# Designing a minibinder for NADH dehydrogenase subunit E

Our target is NADH dehydrogenase subunit E from Anaerostipes.

Target sequence: MNPRVDEILRFYERQGKPAGQEEILSALREIQEVLGCIPKAVQEEAALRLGVKPSFLAAFVKKYPGFKEVSEKYEVKVCTGPSCGAGKALEILRAVEAAGEEKERDQGISIKIVKGRCTRRCGKGPNLIINGVLHHHMTPEQAAGLIRRL

Starting binder: PSKPERIAILTREYEALRSELRRMMAEVAAAGSPPGREEYGMLQIEEKAAALRLPRKTLAVLNQ

Every structure and every change in binding we discuss is computed, not measured.

## 1. R6Q

We begin with R6Q in the binder's first helix, where the arginine makes no lasting contact with the target. Here's what it does to this binder: it leaves predicted affinity about the same.

Glutamine makes no lasting contact either, which probably explains the indifference, although binder E46 loses a hydrogen bond to the backbone of target G66. The starting binder remains our current lead.

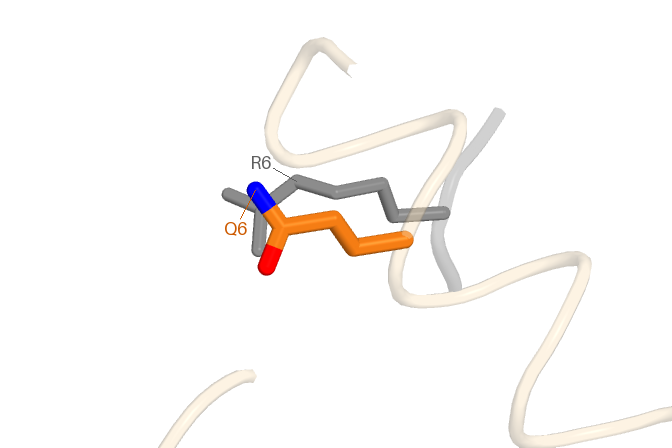
R6Q has no target residue near enough to draw; in close-ups, the old side chain is gray, the new one orange and the target's residues blue. Throughout, dashed lines are the polar contacts of just the one model drawn; the description keeps to bonds found in a majority of the models.

## 2. M25A and E46I

Binder M25, in the first helix, rests against target Q21, E22, L25 and F60. Binder E46, in the second, forms a salt bridge with target R29, touches Y64 and hydrogen-bonds to the G66 backbone. According to the prediction, M25A with E46I makes the binder far worse at holding the target.

No reliable pose emerges. We have removed both nonpolar bulk and a charge pair, and either could matter.

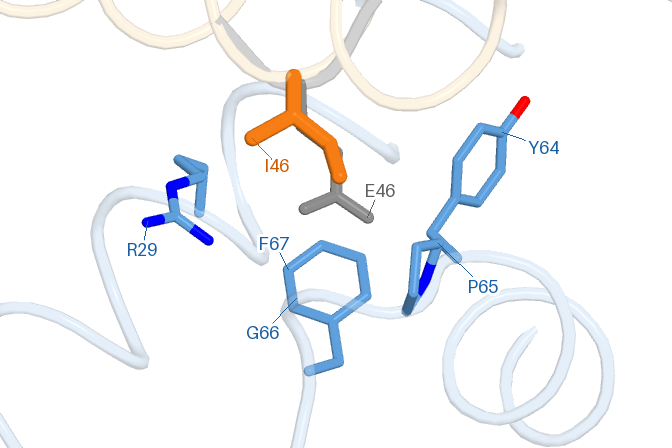
E46I, laid onto the earlier pose, with target R29, Y64, P65, G66 and F67.

## 3. M25A

Now take M25A alone, shortening the methionine that reaches target Q21, E22, L25 and F60. Set against the current lead, its predicted binding is judged far worse.

Again the model cannot place the binder with confidence, so this replacement is damaging by itself. Alanine is probably too short to cover target L25 and F60.

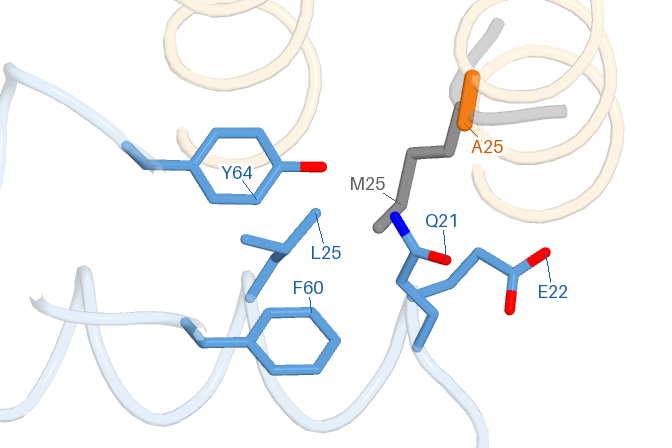
M25A with target Q21, E22, L25, F60 and Y64.

## 4. R56K

Binder R56, in the second helix, forms salt bridges with target E7 and E30 and lies against I8, F11 and Y12. The short version for R56K: likely much worse binding.

There is no dependable pose, even though the charge is preserved. Arginine's longer reach and broad, flat tip may be what lets it engage both glutamates beside the aromatic rings.

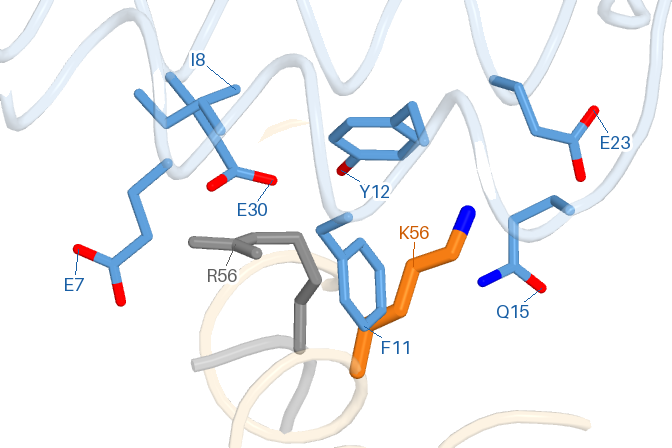
R56K with target E7, I8, F11, Y12, Q15, E23 and E30.

## 5. R22Y and R56L

Here we replace binder R22, which pairs with target E22, and binder R56, which bridges target E7 and E30. Relative to the current lead, R22Y with R56L greatly weakens the predicted association.

The docking becomes uncertain. Neither new residue can form a salt bridge with these acidic partners. Given the lysine result, losing R56 might be enough, so we cannot judge R22Y separately.

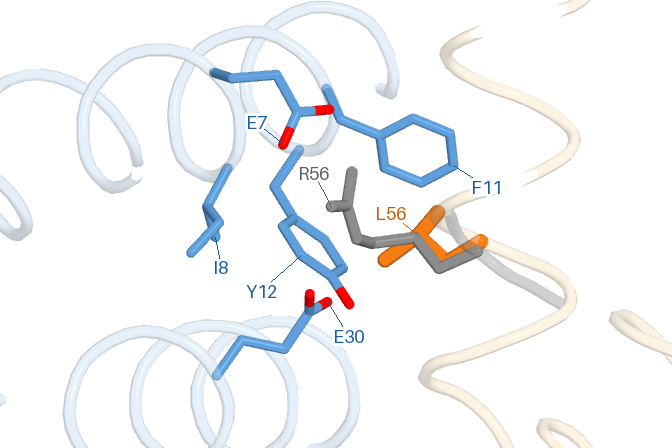
R56L, laid onto the earlier pose, with target E7, I8, F11, Y12 and E30.

## 6. M25S and R53K

This design combines M25S, at the patch around target L25 and F60, with R53K, where the binder's arginine touches target E30 and pairs with E33. Its affinity probably sinks far below the current lead's.

We get no trustworthy pose. Serine, like alanine, probably leaves the nonpolar patch uncovered, which obscures any effect of R53K.

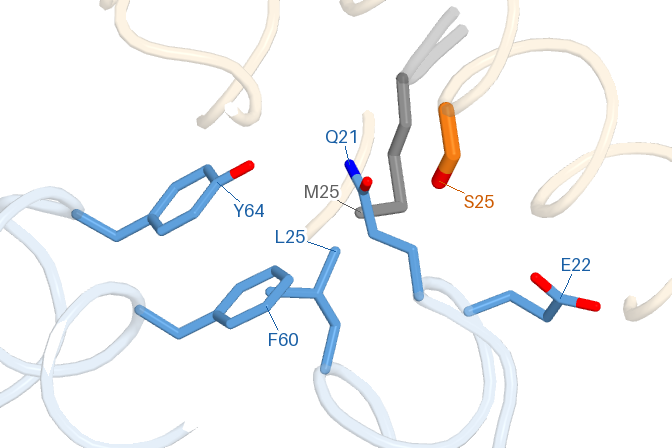
M25S with target Q21, E22, L25, F60 and Y64.

## 7. L21K and I45M

Binder L21, in the first helix, sits against target E22 and L25, while binder I45, in the second, meets target Y64. Here's what L21K and I45M do together: they sharply lower predicted affinity.

The model finds no convincing arrangement. A charge beside target L25 may be costly, or the longer methionine may fit poorly; the pair cannot tell us which.

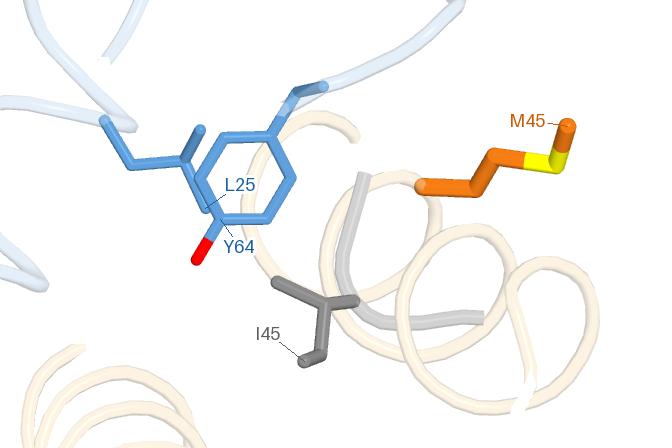
I45M, laid onto the earlier pose, with target L25 and Y64.

## 8. M25Y and E46Y

Next, tyrosines replace binder M25, which covers target L25 and F60, and binder E46, the partner of target R29. According to the prediction, M25Y with E46Y leaves the binder much less able to hold the target.

No clear pose results. A rigid ring may not fit where flexible methionine does, and the salt bridge is gone too, so the cause stays open.

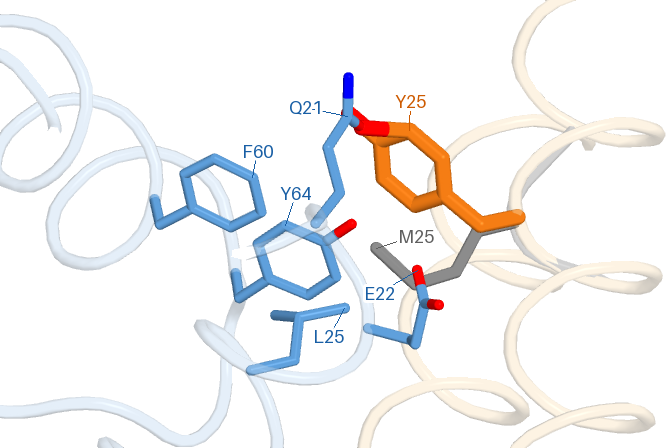
M25Y with target Q21, E22, L25, F60 and Y64.

## 9. K57Y and A60I

Near the end of the second helix, binder K57 grazes target E30, and binder A60 grazes target E7 and F11. The K57Y and A60I design is compared with the current lead, and its predicted binding is far worse.

The binder has no reliable placement. Added bulk may crowd this edge, and we also lose a positive charge near acidic residues.

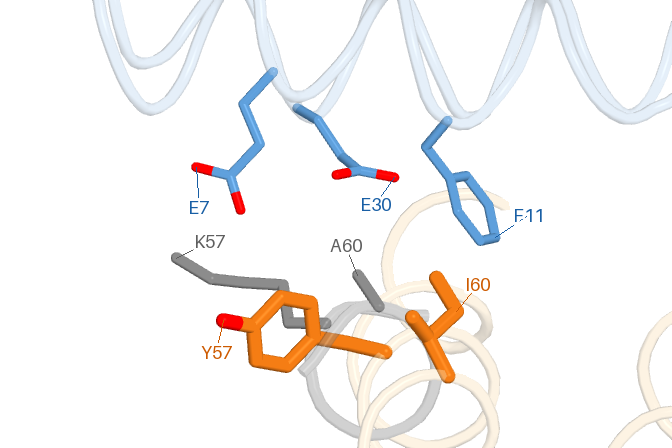
K57Y and A60I with target E7, F11 and E30.

## 10. P35E

Binder P35, at the start of the second helix, has no steady contact with the target. The short version for P35E: likely no change in binding.

The glutamate finds no partner either, consistent with a position outside the interface. We still have the starting binder as our current lead.

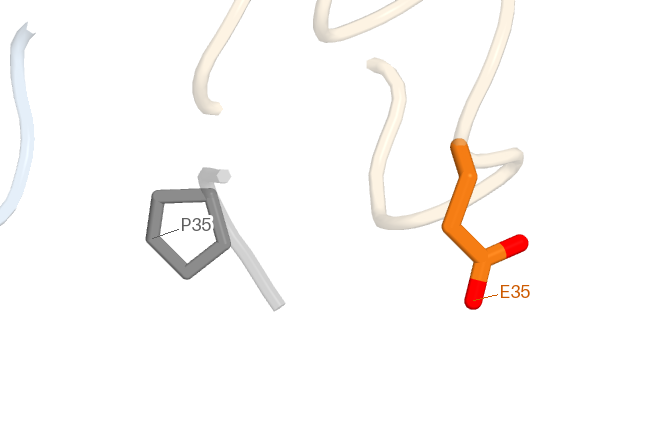
P35E, with the old binder laid onto the new pose and no target residue near enough to draw.

## 11. K57R

Back to binder K57, which only brushes target E30. Relative to the current lead, K57R strengthens the predicted association, and we carry it forward.

The contacts don't explain the gain. The arginine sits near target R4, a like charge, and binder E46 loses its salt bridge with target R29.

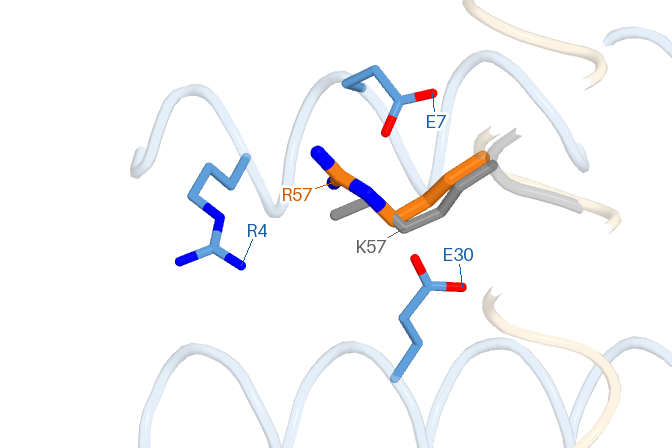
K57R with target R4, E7 and E30.

## 12. R57L

Now R57L replaces that new arginine, the one close to target R4. This design's affinity probably falls below the current lead's.

Leucine just grazes target E30, and binder R56 loses contact with target I8. Removing the like charge brings no net benefit, perhaps because a positive side chain suits the nearby glutamates. We keep R57.

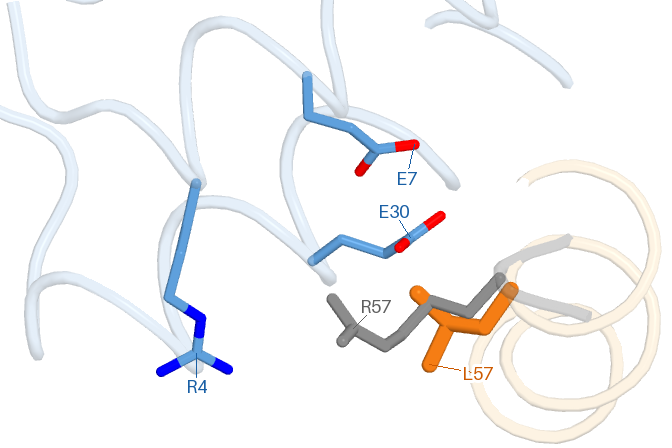
R57L with target R4, E7 and E30.

## 13. I45V and P55K

In the current lead, binder I45 rests on target L25 and Y64, while binder P55 has no steady target contact. Here's what I45V and P55K do together: they raise predicted affinity, and both go forward.

Valine only brushes target L25, and lysine finds no partner. Elsewhere, binder Y14 gains a hydrogen bond to target E23, binder E46 recovers its bridge to R29, and binder R53 meets S26. Other contacts go, including binder R18's bridge to target E22. Removing a mid-helix proline may steady the helix, or valine may let it settle differently, but neither replacement is isolated.

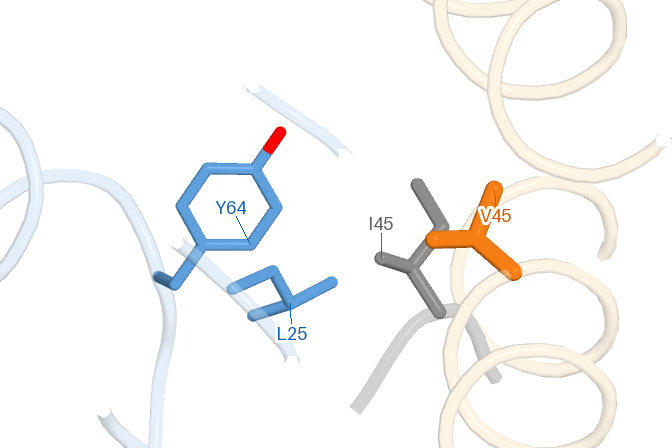
I45V with target L25 and Y64.

## 14. A49P

Binder A49 lies in the middle of the second helix, against target L25. According to the prediction, A49P makes the binder far worse at holding the target.

No credible pose remains. Proline lacks the backbone hydrogen that a helix relies on, so it probably distorts the binding surface.

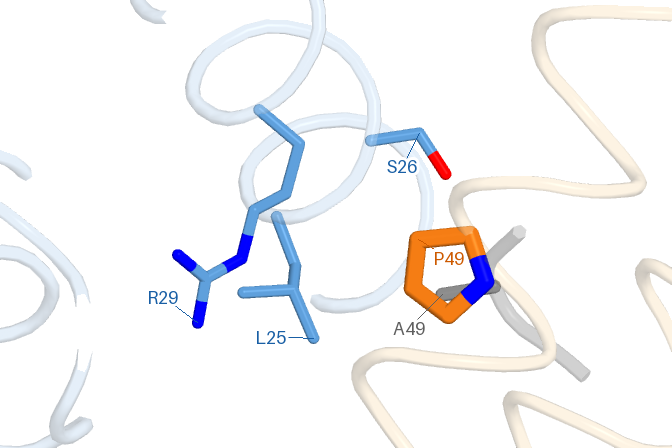
A49P with target L25, S26 and R29.

## 15. R6Q and E39L

Neither R6 in the binder's first helix nor E39 in its second touches the target steadily. With R6Q and E39L, predicted binding is judged far worse than the current lead's.

Neither new residue makes steady contact. Binder M25 gains contact with target F60, and binder L59 loses target F11, which hardly explains so large a drop. R6Q was neutral earlier, so suspicion falls on E39L, though the background has changed.

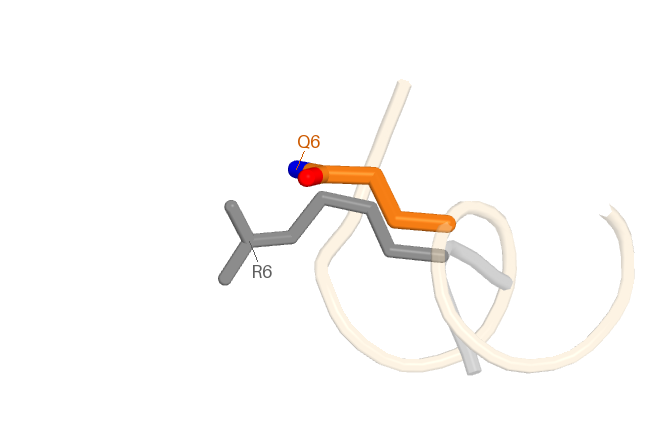
R6Q, with no target residue near enough to draw.

## 16. P35E and R57K

Binder P35 still has no target partner, while binder R57 now forms salt bridges with target E30 and E33. The short version for P35E with R57K: likely better binding. This becomes the current lead.

The pose shifts. Lysine lies against target E30 and pairs with E33, while the new glutamate makes no steady contact. Binder V45 gains target Q21 and E22, and binder M42 regains K63, as binder Y14 and R18 lose contacts. The gain may come from this reseating onto the second helix, but we cannot credit either replacement alone.

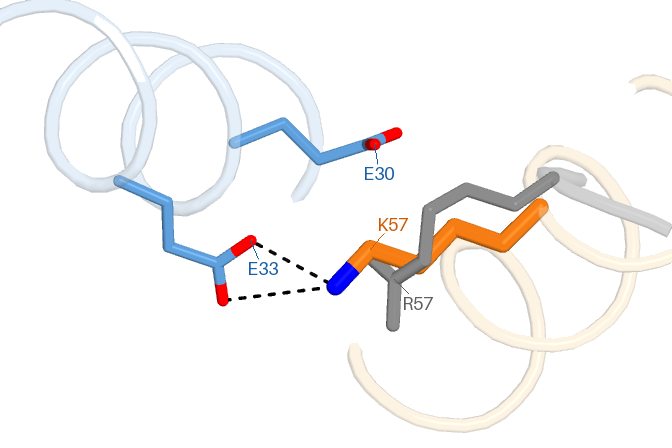
R57K with target E30 and E33.

## 17. L52F and R53K

Binder L52 now nestles against target E22 and E23. Binder R53 touches target S26, E30 and the like-charged R29, with a backbone hydrogen bond to S26. Relative to the current lead, L52F with R53K greatly weakens the predicted association.

The pose is no longer dependable. Phenylalanine may be too large, or lysine may fail to reproduce arginine's packing.

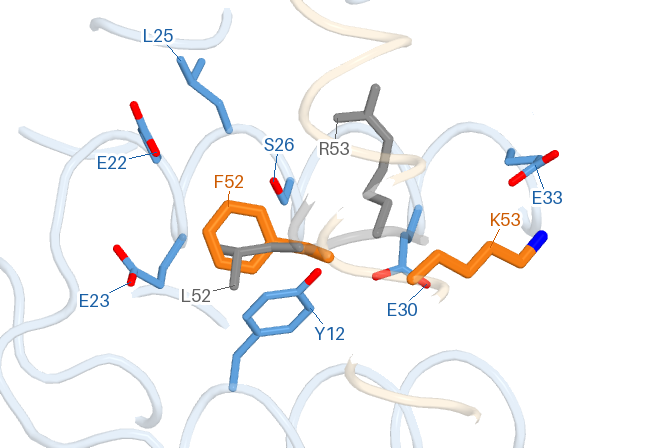
L52F and R53K with target Y12, E22, E23, L25, S26, E30 and E33.

## 18. A49G

Binder A49 now fits against target E22, L25 and S26, with a backbone hydrogen bond to S26. With A49G, affinity probably sinks below the current lead's.

Glycine barely reaches target S26, and the pose shifts. Binder Y14 and R18 regain contacts, while binder M42 and V45 lose some. Alanine probably supplies both a snug methyl group and a stable helix, a combination neither glycine nor proline offers.

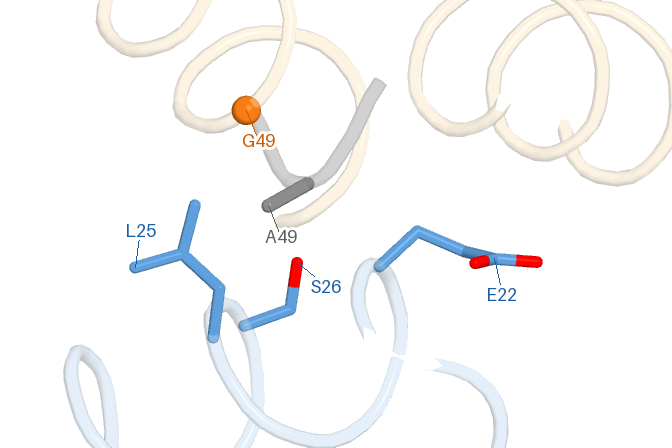
A49G with target E22, L25 and S26.

## 19. L52I and L59M

Binder L52 contacts target E22 and E23, and binder L59 only skims target F11. Here's what L52I and L59M do: they leave predicted affinity essentially unchanged.

Isoleucine adds contacts with target Y12 and S26, and methionine settles on F11. More contact need not mean better predicted binding, and neither replacement goes forward.

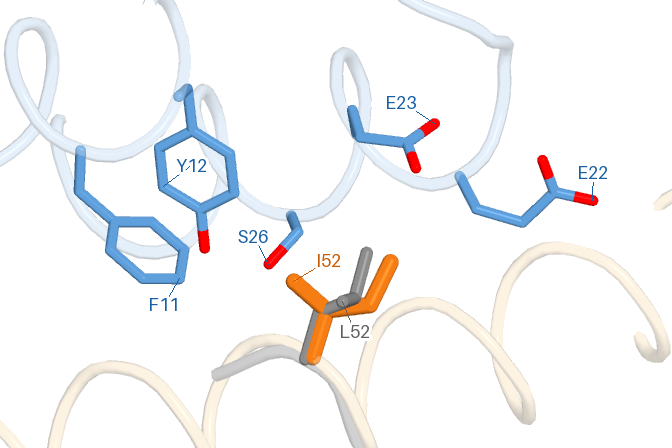
L52I with target F11, Y12, E22, E23 and S26.

## What this target wants

The best overall is design 16, predicted to bind far better than the start. It carries P35E, I45V and P55K, with position 57 back at lysine.

Final binder: PSKPERIAILTREYEALRSELRRMMAEVAAAGSPEGREEYGMLQVEEKAAALRLKRKTLAVLNQ

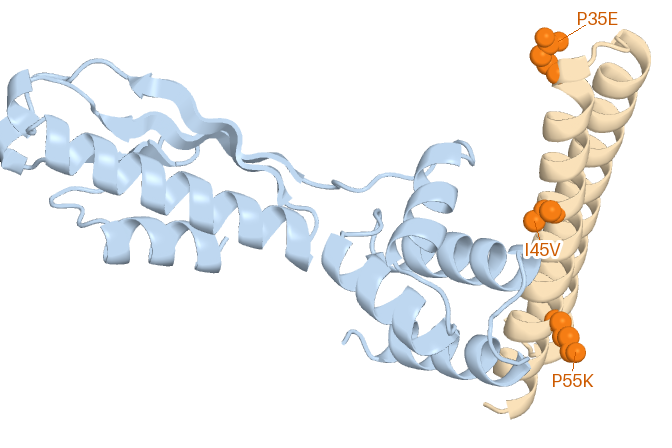
The final complex, with the target pale blue, the binder pale orange and side chains that differ from the start as orange spheres.

The predictions favor an interface carried by the binder's second helix. At one end, nonpolar M42 and V45 cover target Y64, and acidic E46 pairs with target R29. In the middle, they favor alanine at binder position 49 against target L25 and S26, flanked by K48 on target E22 and a leucine-sized residue at 52.

Farther along, they favor positive side chains facing the target's glutamates. Binder position 56 needs arginine for target E7 and E30, while 57 accepts lysine or arginine, depending on the background. Binder R53 is worth keeping, though it is never replaced alone.

The predictions argue against proline or glycine at binder position 49, lysine at 56 and leucine at 57. They also argue against shrinking binder M25, at least in the starting pose, since it is not among the final design's main contacts. And a position away from the target is not automatically free to change: replacements there accompany both predicted gains and a large predicted loss.